# Editing a minibinder against an ASCH domain-containing protein

The target is an ASCH domain-containing protein from metagenomes, possibly a single domain of it.

Target sequence: MRIIGFSKKWEKFNNVEFTTFRFPRKDRDWSADEEVQVVLKPRSKEREPLGVARIIHKETLAIRDISKYEAVLDGFANCLDMWLWLGKPKQDKLINKLTLRWLF

Starting binder sequence: GPPPPPPEGEREEEDDDEEFSDKEEKQFAKNALRRIRKLLAESSDREELRREIERELDSLPFRNPRVKREFEEAVREILSQ

Here is the predicted structure of the unmutated complex.
């Protein structure tokens, strides 16, 4: 069971379903229907297992196609804040929108 | 100077083969029990959620068999309510 890490406790974790945006990986990209351990700060001494979730949806889109609604649901005030958080990616760069649903 | 923040495109770390300690497994179990109660209280289809939890319970990555058994018993108690 793979670990999906987060750098902070987002308010979206209180929802039954929540999103995370992750750039595609060439070696071990995330897959729909995959079960994952959700871990806070997984490479630190302060790491905390938060639970287990299933990736119930995976959508690949360009950065320019992320809506304000999607940015707000992901925990940002607006698209600009999300873009800064993502490291100012080029607008045509592809990213995966993963929808997770808590199991445990 | 201080280390730079992680790259935002890789803002979150992924999978690690490192095993959790007994303390971390107990913390996971505590968090999971709290979440299961909340999920059941908020669910529009409690029977489907209950069945899904039951299906996935044995696949959880516990190393300590005592912690696993105690957690499974607690989950099944909650589901039987």
């Amino acid at each position: 069971m793979r670990i999906i890490g987060f750098s902070k406790k987002w308010e979206k974790f209180n929802n039954v379903e929540f999103t995370t945006f992750r750039f595609p990986r060439k070696d071990r990209d995330w897959s729909a229907d995959e079960e994952v351990q959700v871990v806070l700060k997984p490479r630190s001494k302060e790491r905390e297992p938060l639970g287990v979730a299933r990736i119930i949806h995976k959508e690949t889109l360009a950065i320019r196609d992320i809506s304000k609604y999607e940015a707000v649901l992901d925990g940002f005030a607006n698209c600009l804040d999300m873009w800064l958080w993502l490291g100012k990616p080029k607008q045509d760069k592809l990213i995966n929108k993963l929808t997770l649903r808590w199991l445990f | 100077g201080p280390p730079p923040p992680p790259p935002e495109g890789e803002r979150e770390e992924e999978d690690d083969d490192e095993e959790f300690s007994d303390k971390e497994e107990k913390q996971f179990a505590k968090n999971a029990l709290r979440r299961i109660r909340k999920l059941l209280a908020e669910s529009s289809d409690r029977e489907e959620l209950r069945r899904e939890i039951e299906r996935e319970l044995d696949s959880l990555p516990f190393r300590n068999p005592r912690v696993k058994r105690e957690f499974e018993e607690a989950v099944r108690e909650i589901l039987s309510q």

Every structure and outcome described here was computed, not measured.

## Step 1: R11E, L39E and L57V

With R11E, L39E and L57V, predicted binding was much weaker, and the binder could not be placed reliably. Its loop residue R11 had made no lasting contact, but L39 in helix 1 had rested against target V16 and W102, and L57 in helix 2 against target F104. Adding charge at one hydrophobic contact and shortening another could both be costly, though neither was tested alone. The starting design remained the running best.

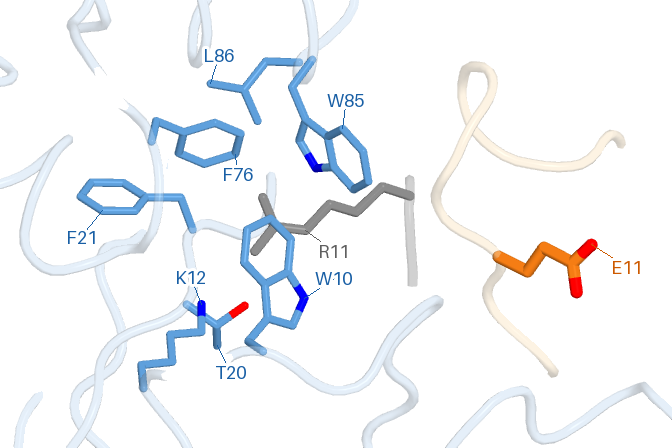
R11E with the variant laid onto the earlier pose, showing the old side chain in gray, the new in orange, and target residues including W10, F21 and W85 in blue. These views use one predicted model apiece and draw its polar contacts as dashes; the description keeps to bonds found in a majority of the models.

## Step 2: F28L

F28L came out far behind in the prediction and was dropped. In helix 1, the binder's phenylalanine had covered target P49, G51 and V52. Leucine kept P49 and G51 but lost V52, while some binder loop contacts rearranged. This patch probably needs the reach and flat face of the ring.

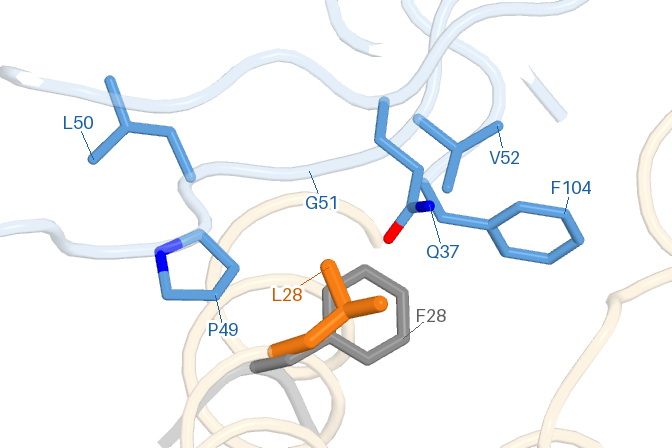
F28L beside target P49, G51 and V52.

## Step 3: S59L

S59L underperformed in silico and was discarded. At this helix 2 position, serine and leucine both only grazed target M1 and E35, so the added bulk bought no packing. Elsewhere, binder D15 and E18 lost salt bridges to target R28 and R47, although the local contacts do not explain why.

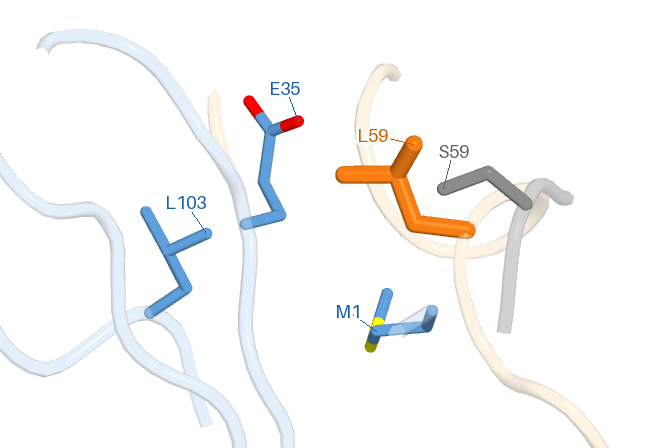
S59L near target M1, E35 and L103.

## Step 4: E24M

E24M sharply reduced predicted binding, leaving no trustworthy model of the complex, and was rejected. Binder E24 in helix 1 had lain against target R47 and P49 and formed a salt bridge with R47. Methionine offers length but no charge, which suggests that the ion pair mattered.

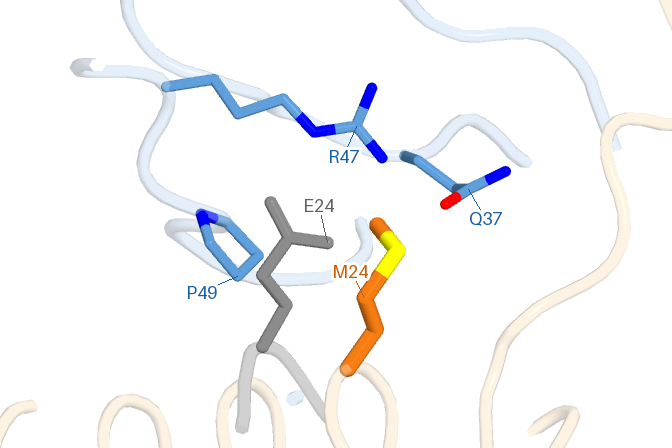
E24M with target Q37, R47 and P49.

## Step 5: E10K, R35W and I53N

The combination of E10K, R35W and I53N fell far behind in the prediction, with no dependable pose, and was not kept. Binder loop residue E10 had only brushed target F23. Binder R35 in helix 1, however, had hydrogen-bonded to the backbone of target L50 and F104 while lying against W102 and F104, and binder I53 in helix 2 had also touched F104. Tryptophan cannot reproduce arginine's spread of hydrogen-bond donors, and asparagine is a poor hydrophobic partner. Either could have contributed.

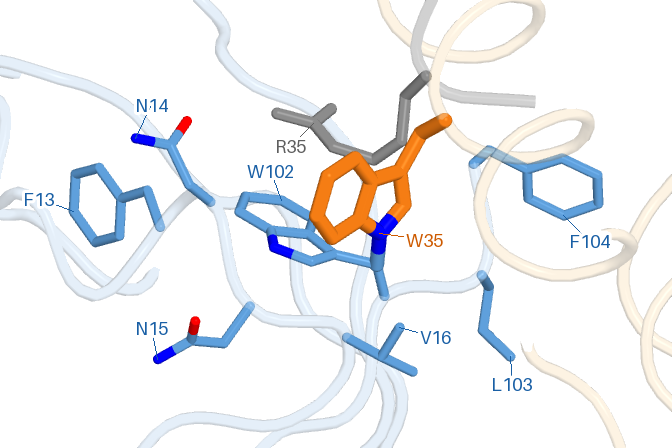
R35W near target V16, W102 and F104.

## Step 6: F71W

Predicted affinity decreased steeply with F71W, which was set aside. Binder F71 had reached from helix 3 to target F104, joining the hydrophobic side chains around that ring. With tryptophan, the binding position became uncertain, perhaps because the larger indole crowded the cluster.

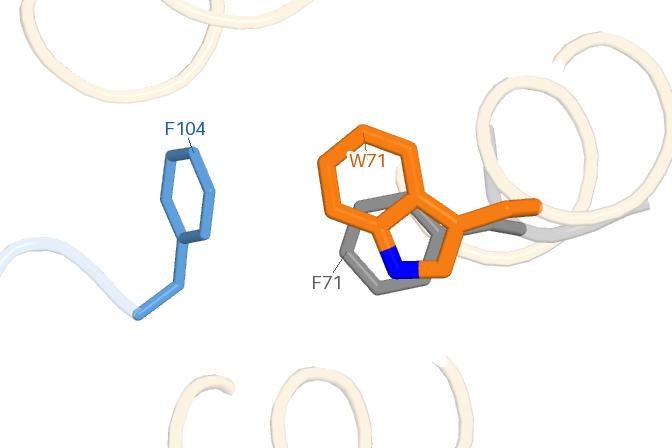
F71W next to target F104.

## Step 7: E56N

E56N improved predicted binding and became the running best. In helix 2, the binder's glutamate had formed a salt bridge with target R54 but also sat near the negatively charged target E35. Asparagine hydrogen-bonded to R54 and kept the contact with target F104. A neutral amide probably suits this spot because it engages the arginine without repelling the nearby acid.

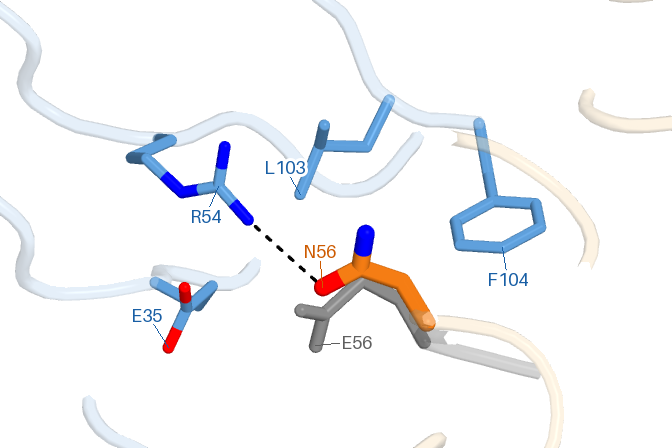
E56N among target E35, R54 and F104.

## Step 8: P2G

P2G left predicted binding essentially unchanged and was not adopted. Neither residue made a persistent target contact from this position at the binder's N-terminus. Binder D15 lost salt bridges to target R2 and R28, apparently at little cost.

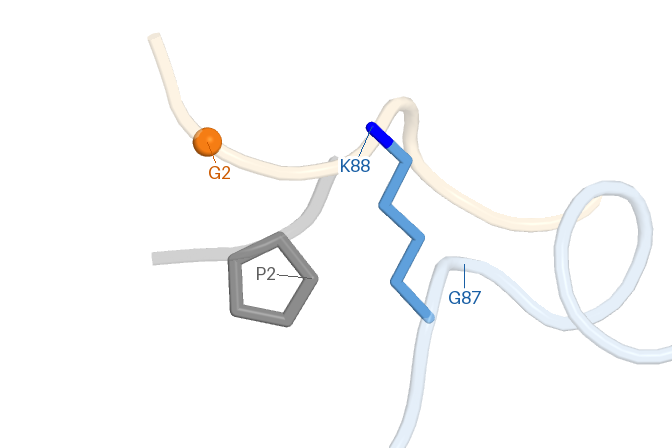
P2G with target G87 and K88.

## Step 9: P4D, E14Y and Q27L

Together, P4D, E14Y and Q27L outperformed the running best in silico and were all carried forward. At binder loop position 14, glutamate had formed a salt bridge with target R43. Tyrosine hydrogen-bonded to R43 and also nestled against target I3, P42 and R43, adding nonpolar contact to a polar one. Binder L27 in helix 1 leaned on target E48 as glutamine had, and binder loop residue D4 skimmed target W85 where proline had made no steady contact. The tyrosine is a plausible contributor, but the pose shifted and no edit was isolated.

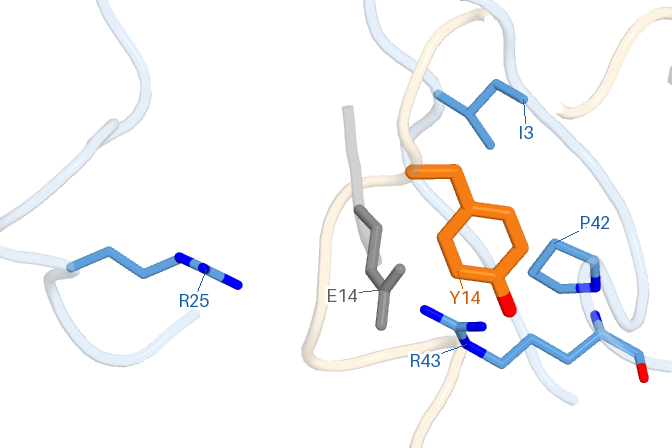
E14Y with target I3, R25, P42 and R43.

## Step 10: L39F

With L39F, predicted affinity stayed about level, so leucine was retained. The ring preserved helix 1's contacts with target V16 and W102 and extended to N14 and N15. Meanwhile, binder E52 swapped its salt bridge from target R54 to R101. The site seemed to have room for a larger hydrophobic group without rewarding it.

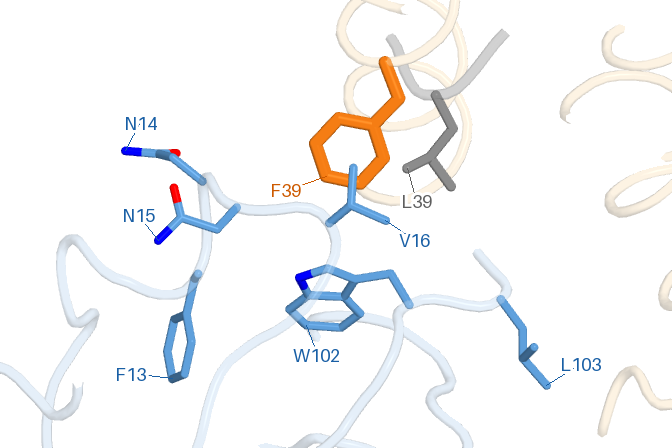
L39F beside target N14, N15, V16 and W102.

## Step 11: E18T

E18T made no appreciable difference to predicted binding and was not kept. This binder loop position gave up its salt bridge with target R47 and touched target I3 instead. The bridge may have been dispensable, or new contacts, including one from binder Y14 to the backbone of target P42, may have offset it.

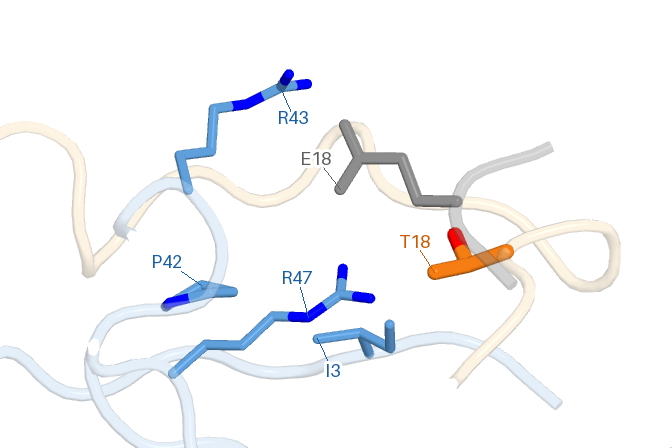
E18T near target I3 and R47.

## Step 12: D15L, D16E and L39F

D15L, D16E and L39F came out roughly even with the running best in the prediction, and it stayed in place. In the binder's loop, positions 15 and 16 had only glanced off target R28 and M1, respectively. Now L15 met target I3, while E16 lay against target R2 and formed a salt bridge with R28. Binder F39 again reached target N14 and N15. The pose shifted and other contacts were lost, so the additions may simply have been trades.

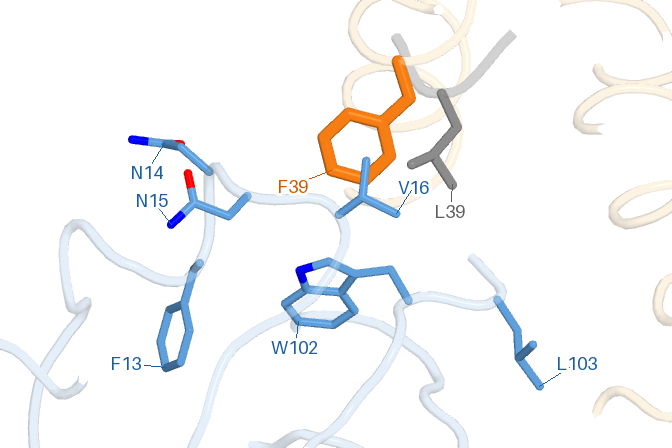
L39F with target N14, N15, V16 and W102.

## Step 13: E18P

Predicted binding was effectively unchanged by E18P, which was passed over. Like threonine, proline exchanged the salt bridge to target R47 for contact with target I3, and binder D17 gained a hydrogen bond to the backbone of target M1. Position 18 evidently tolerated even a rigid, uncharged residue.

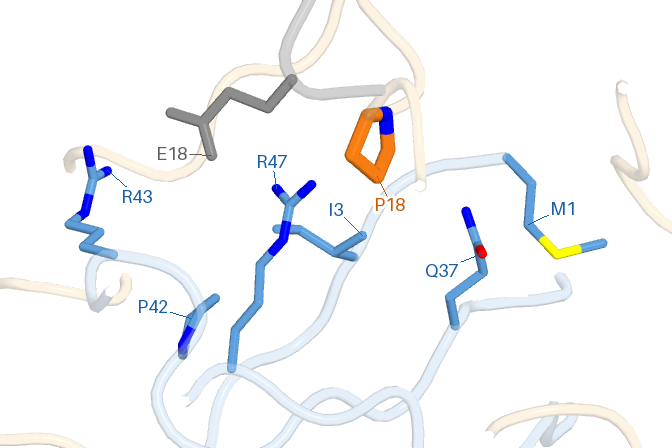
E18P near target M1, I3 and R47.

## Step 14: P5A, A32V and L39F

P5A, A32V and L39F weakened predicted binding and were dropped. Binder loop position 5 lost a faint contact with target L84, V32 in helix 1 touched target F104 as alanine had, and F39 made its earlier contacts. The pose moved, and binder K38 lost its hydrogen bond to the backbone of target N14, while binder E52 let go of target R54 and L103. Since L39F alone had been neutral, crowding by the branched valine is a reasonable suspect, though it was not tested separately.

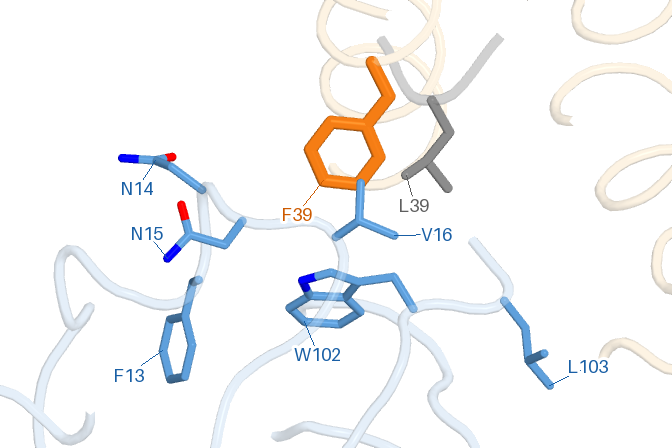
L39F alongside target N14, V16 and W102.

## Step 15: S43A

S43A performed about as well in silico as the running best, which was retained. This binder position, in the loop between helices 1 and 2, had no stable target contact with either side chain.

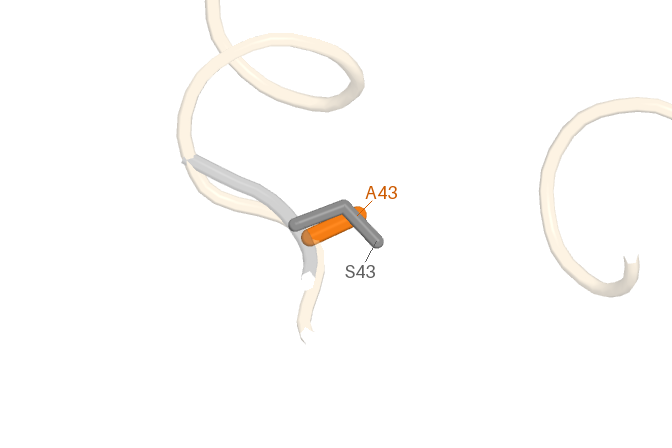
S43A, with no target residue close enough to draw.

## Step 16: D17N

Predicted affinity held steady with D17N, and the edit was left out. Neither residue engaged the target consistently from this binder loop position, so removing the charge probably disturbed little.

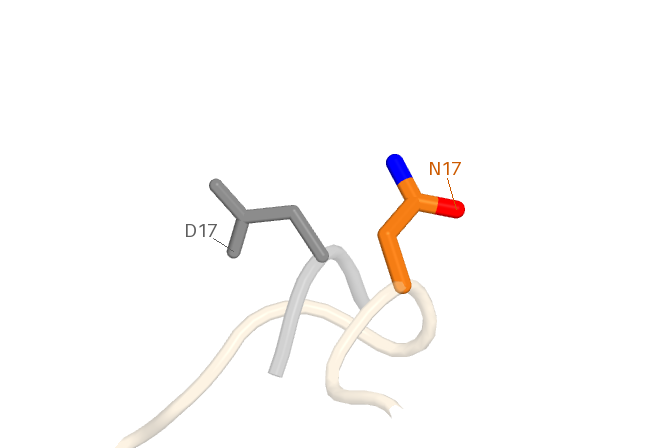
D17N, with no target residue near enough to be shown.

## Step 17: Y14F, E18D and L57M

Y14F, E18D and L57M left predicted binding much the same and were not adopted. In the binder's loop, F14 kept target I3 and P42 but lost R43, and the shorter D18 no longer reached target R47. Binder M57 in helix 2 maintained leucine's contact with target F104. Neither the tyrosine hydroxyl nor the position 18 salt bridge appeared essential, although binder E52 gained a bridge to target R101 that may have compensated.

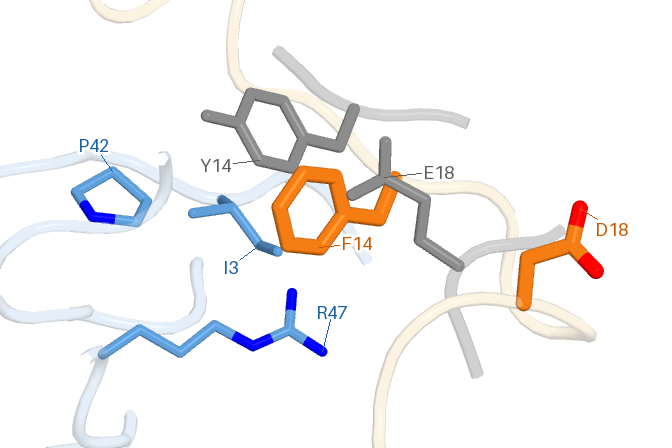
Y14F and E18D with target I3, P42 and R47, the old binder laid onto the new pose.

## What the predictions favor for this target

The best design overall came from step 9. It carried P4D, E14Y, Q27L and E56N, came out ahead of the start in predicted binding, and had a confidently modelled interface.

Final binder sequence: GPPDPPPEGEREEYDDDEEFSDKEEKLFAKNALRRIRKLLAESSDREELRREIERNLDSLPFRNPRVKREFEEAVREILSQ

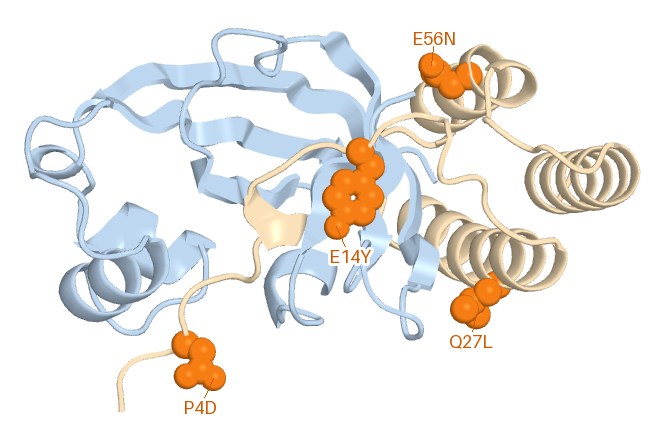
The whole final complex, with the target pale blue, the binder pale orange, and side chains that differ from the start as orange spheres.

The predictions favor a close hydrophobic fit around target F104, supplied by binder A32, I36, I53, L57, L60 and F71. They also favor phenylalanine at binder position 28 over target P49, G51 and V52, and leucine or phenylalanine at 39 against target V16 and W102.

Among polar contacts, they favor an acid at binder position 24 facing target R47 and a neutral amide at 56 between target R54 and E35. Binder R35, with its hydrogen bonds to the target backbone, and an aromatic ring at 14 against target I3 and P42 look worth keeping, though both were tested only alongside other edits. Binder positions 2, 17, 18 and 43 tolerated the changes tried.

The predictions argue against shrinking binder F28, enlarging F71, removing the charge at 24, placing leucine at 59, or putting an acid at 56 next to target E35. Extra contacts alone, as at position 39, were not enough to strengthen predicted binding.